# Mutations in a nanobody against prophage pi2 protein 38

The target is prophage pi2 protein 38 from Eubacteriales.

Target sequence: MTQIELCNQLKTIGYPVAYHHFTTSPDPPYIVYIRTTDDNISSDYKVHGKFKNYQVELYTVKKDLEAERKIEEILNTIDPEYKTFEEYIQSEQMYQVVYQIKVIERR

Starting nanobody, numbered sequentially along the chain: EVQLVESGGGLVQPGGSLRLSCAASGGTSSTYRMGWFRQAPGKEREFVAAIFLKYGTTAYADSVKGRFTISADNSKNTAYLQMNSLKPEDTAVYYCAKAPTPAHFDWGQGTLVTVSS

All structures and binding effects here are computed predictions, not experimental findings.

## S29T

Assuming the binder acquires S29T, the complex is predicted to be about as stable as before. In CDR1, Ser29 only grazes target Ser91, and threonine finds no lasting partner for its extra methyl group. The starting design remains the incumbent.

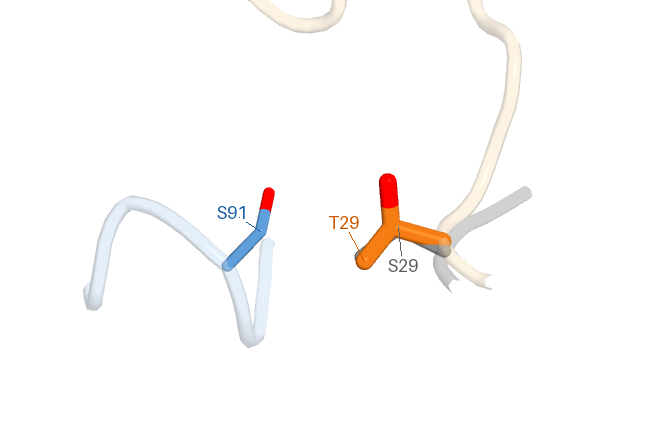
S29T beside target Ser91, with the old side chain gray, the new one orange and target residues blue. Dashes in these pictures mark polar contacts in a single prediction; some don't hold up in repeat predictions, and the text doesn't count them.

## R33L and Y55F

Following R33L and Y55F, modelled binding is essentially unaltered, and neither is kept. Leucine in CDR1 gives up Arg33's salt bridge to target Glu57 and hydrogen bond to the target His20 backbone. In CDR2, Phe55 retains tyrosine's packing against target Phe85 and Val98 and adds Gln55. The two effects cannot be separated.

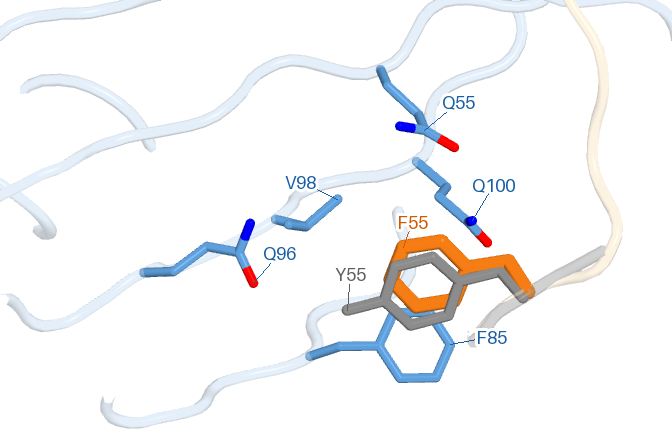
Y55F among target Gln55, Phe85 and Val98.

## A103P

The A103P variant's predicted affinity is lower than the incumbent's. This CDR3 proline adds target Pro26 to alanine's contacts with Ser25 and Tyr30. However, binder Pro102 loses its backbone hydrogen bond to target Phe22 and its packing against Tyr30, suggesting that consecutive prolines constrain the loop unfavorably.

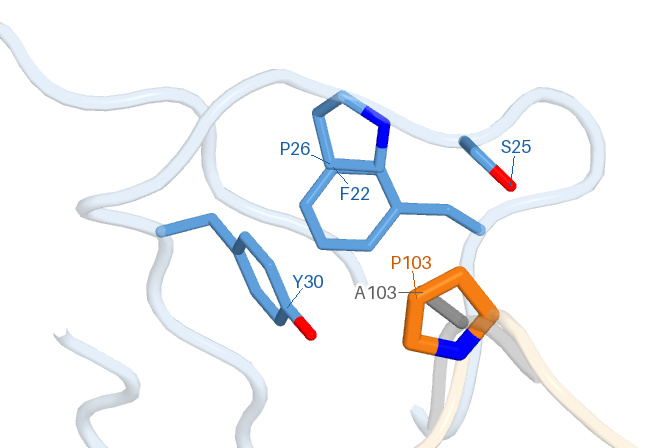
A103P near target Phe22, Ser25, Pro26 and Tyr30.

## R33A

With R33A, the complex is expected to be far less stable. Alanine cannot reproduce arginine's polar bonds to target His20 and Glu57. The variant has no reliable modelled placement, so that explanation remains tentative.

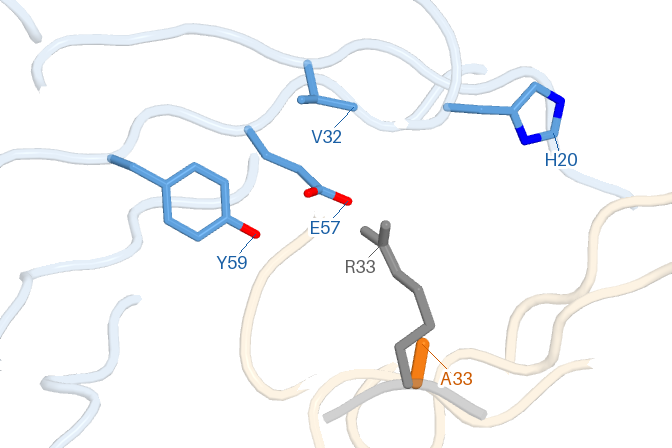
R33A with target His20, Glu57 and Tyr59.

## R33G

Following R33G, computed binding is reduced. Glycine forfeits the same arginine bonds, while binder Thr58 loses two hydrogen bonds to target Thr37 and binder Ala59 leaves target Ile34. The disturbance appears to spread into CDR2.

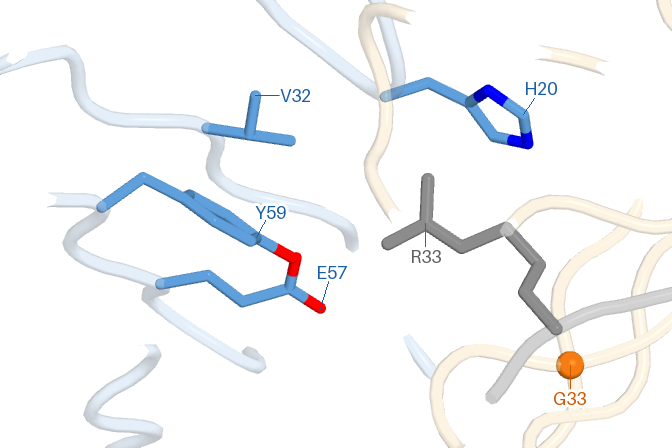
R33G with target His20, Glu57 and Tyr59.

## T57S and A59L

The variant carrying T57S and A59L has lower predicted affinity than the incumbent. Both CDR2 positions gain contacts: Ser57 rests on target Thr36, where threonine made only glancing contacts nearby, and Leu59 reaches target His20 as well as Ile34. Binder framework residue Phe37, however, loses target His20 and His21. Crowding by leucine is plausible but not isolated.

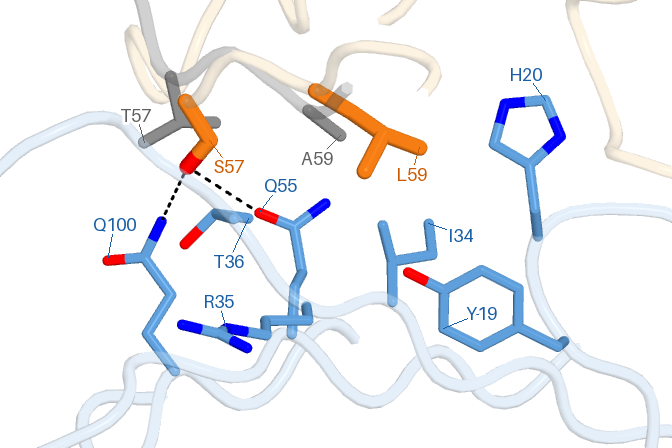
A59L and T57S near target His20, Ile34 and Thr36.

## R33H and Y55K

Assuming the binder takes on R33H and Y55K, the modelled complex is less stable. His33 replaces neither arginine bond, and Lys55 keeps target Phe85 but loses Val98, perhaps because lysine covers hydrophobic surface less well than a ring. Gains elsewhere, including a salt bridge from binder Asp62 to target Arg35, do not compensate.

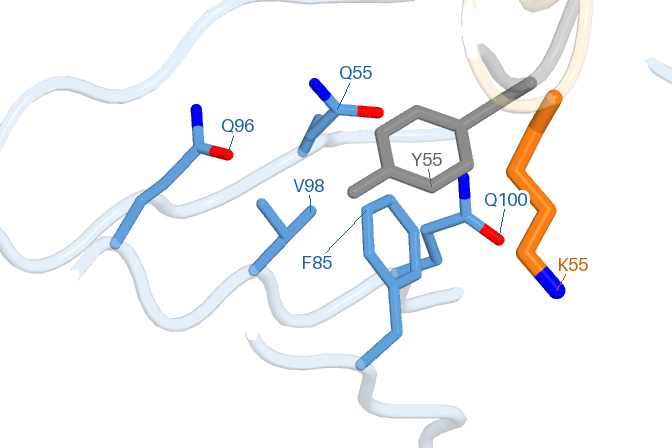
Y55K near target Phe85, Gln96 and Val98.

## P102I

Following P102I, predicted binding is greatly reduced. In CDR3, Pro102 nestles among target His21, Tyr30, Val32 and Tyr59 and shares a backbone hydrogen bond with Phe22. The variant cannot be placed with confidence, but proline's compact ring probably supplies a fit and loop shape that branched isoleucine cannot.

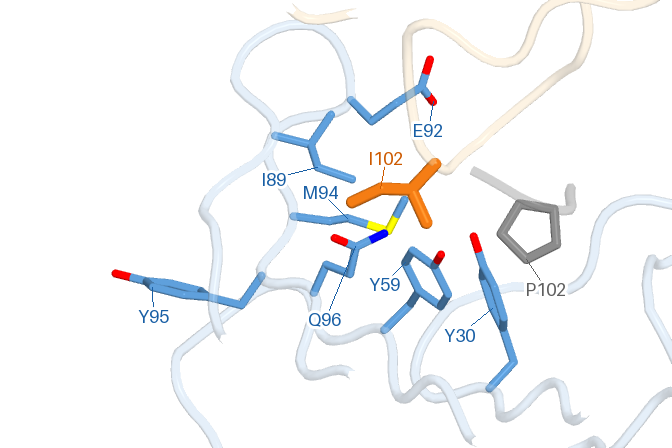
P102I laid onto the earlier design's pose, near target Tyr30, Tyr59 and Met94.

## A50T

The A50T variant's computed affinity is higher, and it becomes the incumbent. In CDR2, Ala50 merely brushes target His20, whereas threonine forms a hydrogen bond with it. Giving this histidine a polar partner apparently outweighs the lost contact between binder Ala59 and target Ile34.

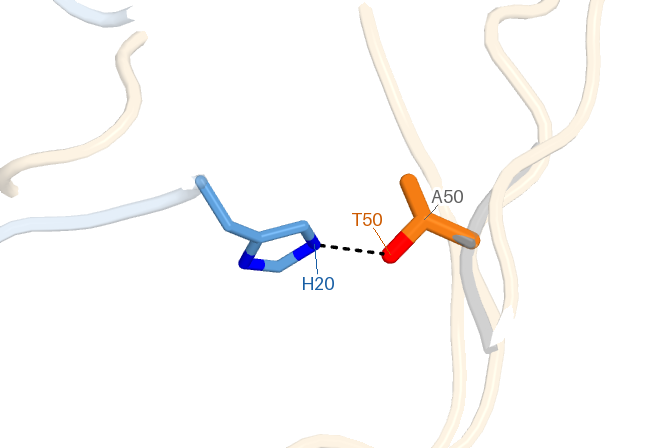
A50T beside target His20.

## R33S and P100A

With R33S and P100A added, the complex is predicted to be more stable, and both are carried forward. Arg33, at this stage bonded to target Glu57 and Tyr59, gives way to a serine with no persistent contact. In CDR3, Ala100 lies against target Glu92 as proline did, while binder Pro102 loses target His21 and Tyr30. These contacts do not explain the gain, and neither mutation can be credited alone.

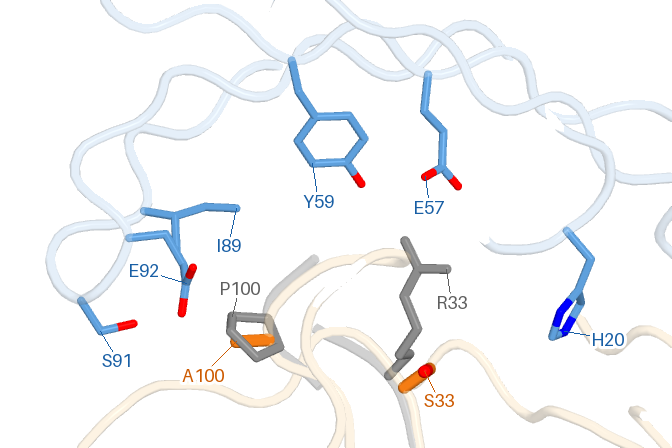
P100A and R33S with target Glu57, Tyr59 and Glu92.

## S30D and F52V

Following S30D and F52V, modelled binding falls sharply. In CDR1, Asp30 trades serine's faint contact with target Glu87 for packing against Ser91. In CDR2, Val52 loses phenylalanine's hold on target Ile34, and binder Thr50 loses its hydrogen bond to target His20. Either the missing ring or added negative charge near target Glu87 could contribute.

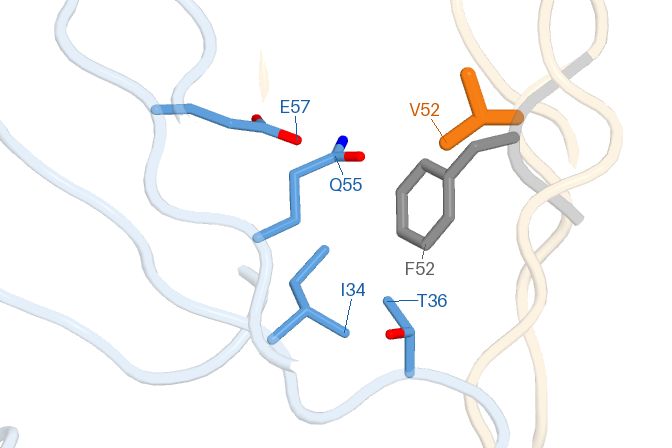
F52V near target Ile34, Thr36 and Gln55.

## G56H and A103Y

The variant with G56H and A103Y roughly matches the incumbent in predicted affinity and is not kept. In CDR2, His56 turns glycine's marginal contact with target Asp39 into a backbone hydrogen bond. Tyr103 extends beyond target Ser25 to Phe22, Pro26 and Tyr30, although binder Ala100 loses target Glu92. More contacts bring no evident benefit here.

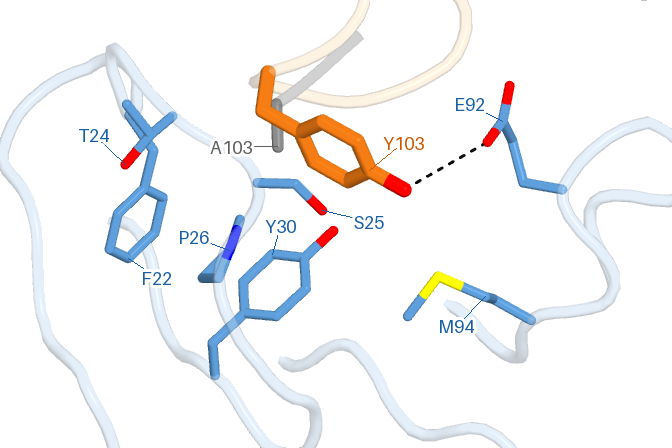
A103Y with target Phe22, Ser25, Pro26 and Tyr30.

## F52L

Assuming the binder acquires F52L, the complex is expected to be far less stable. Phe52 packs against target Ile34, whereas leucine only skims Ile34, Gln55 and Glu57. This single mutation suggests that hydrophobicity is insufficient without the ring's reach and flat face.

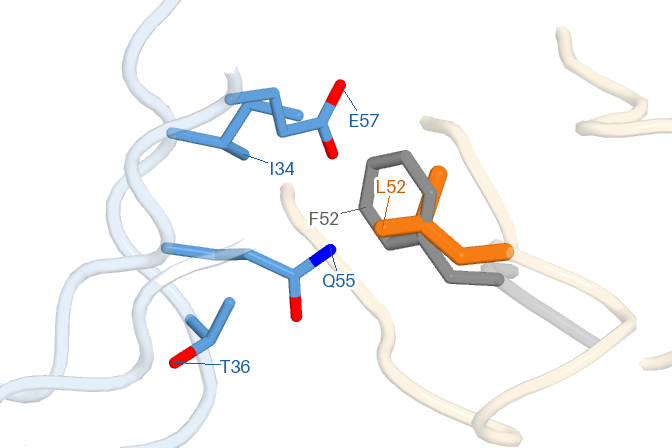
F52L near target Ile34, Gln55 and Glu57.

## A103P in the current incumbent

Following A103P in this background, computed binding is greatly reduced. Proline keeps target Ser25 and adds Tyr30, but binder Tyr55, Thr57 and Ala100 lose contacts with target Gln96, Thr36 and Glu92, respectively. A stiffer CDR3 may shift the binder at a cost that new contacts from its Tyr32 cannot repay.

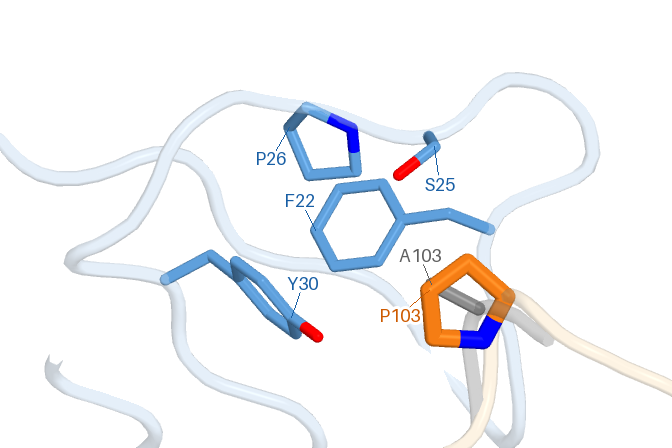
A103P beside target Ser25, Pro26 and Tyr30.

## K54T and G56A

Predicted affinity with K54T and G56A is about the same, so the incumbent stands. In CDR2, Thr54 gives up lysine's salt bridge to target Glu87, and Ala56, like glycine, hardly engages target Asp38 and Asp39. The salt bridge seems dispensable, at least in this pairing.

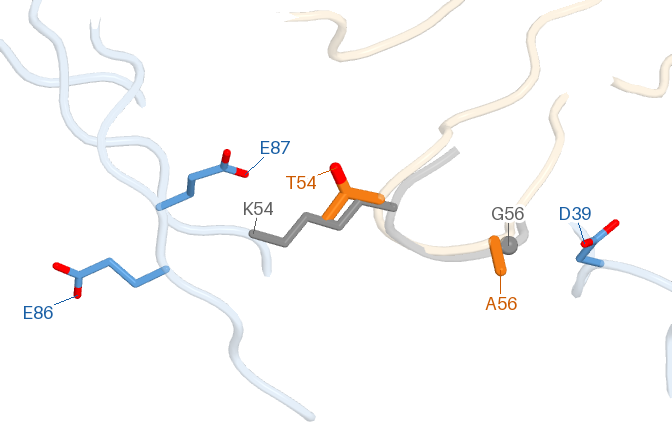
G56A and K54T near target Asp39 and Glu87.

## T58V

With T58V, the modelled complex is more stable, making this variant the incumbent. This CDR2 valine preserves the backbone hydrogen bond to target Thr37, drops threonine's side-chain bond to it and packs against target Asp39. Valine likely maintains the strand-like shape while sparing the cost of stripping water from a hydroxyl.

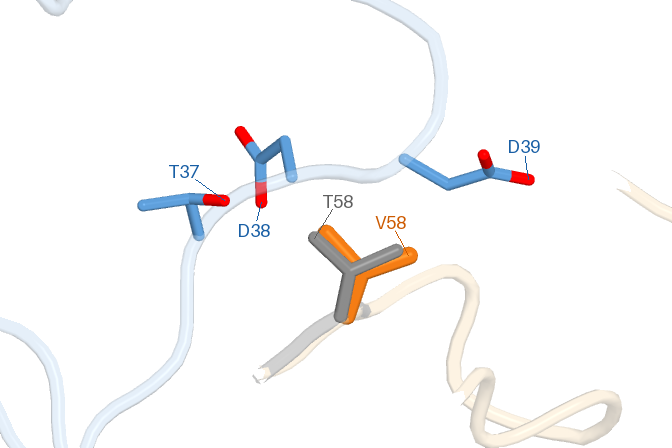
T58V alongside target Thr37, Asp38 and Asp39.

## F52W

Following F52W, predicted binding is reduced. Tryptophan contacts target Ile34 and Thr36, just as Phe52 now does, and binder Pro102 regains target His21. The contacts leave the decline unexplained, although the larger ring may fit less comfortably.

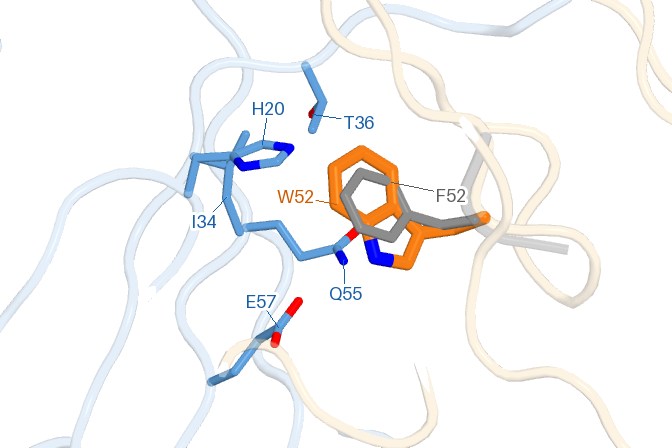
F52W near target His20, Ile34 and Thr36.

## S29F

The S29F variant's computed affinity is about equal to the incumbent's, and the mutation is dropped. Neither side chain engages the target consistently, suggesting that this CDR1 position lies outside the working interface.

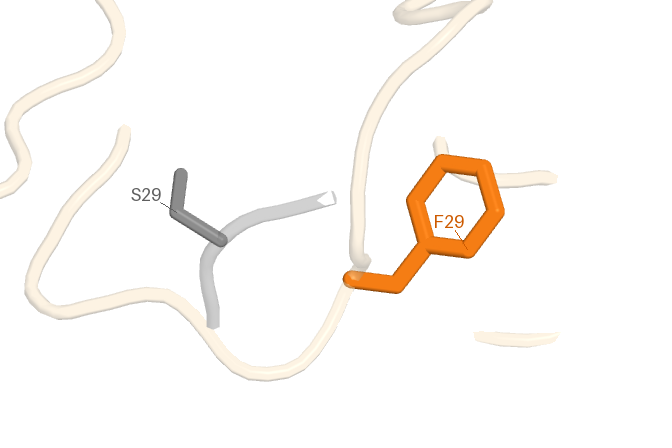
S29F with the old binder laid onto the new pose and no target residue close enough to draw.

## The resulting design

The best design combines R33S, A50T, T58V and P100A. It is predicted to bind far better than the starting nanobody, with a confidently modelled interface.

Final sequence: EVQLVESGGGLVQPGGSLRLSCAASGGTSSTYSMGWFRQAPGKEREFVATIFLKYGTVAYADSVKGRFTISADNSKNTAYLQMNSLKPEDTAVYYCAKAATPAHFDWGQGTLVTVSS

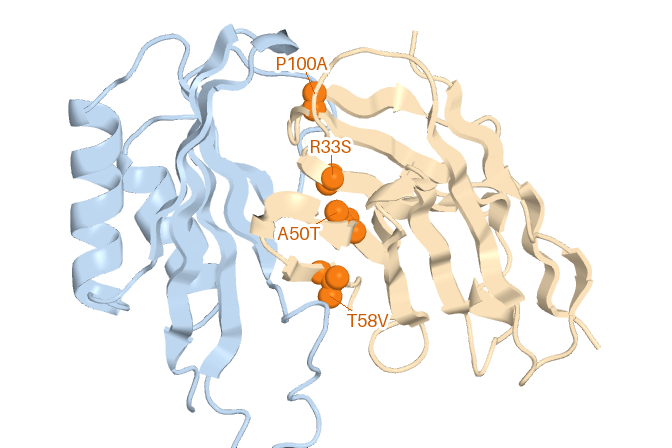
The whole final complex, with the target pale blue, the binder pale orange and side chains that differ from the start as orange spheres.

## What the predictions favor

In CDR2, the predictions favor a small hydrogen-bonding threonine at 50 for target His20, phenylalanine at 52 against target Ile34 and Thr36, and valine at 58, pairing its backbone with target Thr37. An aromatic ring at 55 appears to suit target Phe85 and Val98.

In CDR3, they favor Pro102 against target Val32 and Tyr59, with its backbone bonded to target Phe22. Small residues at binder positions 33 and 100 are supported specifically as the Ser33 and Ala100 pair. Among unvaried binder positions, aromatic Phe37, Phe47 and Phe105 cover target His20 and His21, while Tyr32 and His104 hydrogen-bond to target Glu57 and Glu92, respectively.

The predictions disfavor leucine or tryptophan at binder position 52, and probably valine, along with isoleucine at 102 and proline at 103. Alanine or glycine at 33 also fares poorly in the starting background. Position 29 offers little, and extra contacts alone are no dependable guide to stronger predicted binding.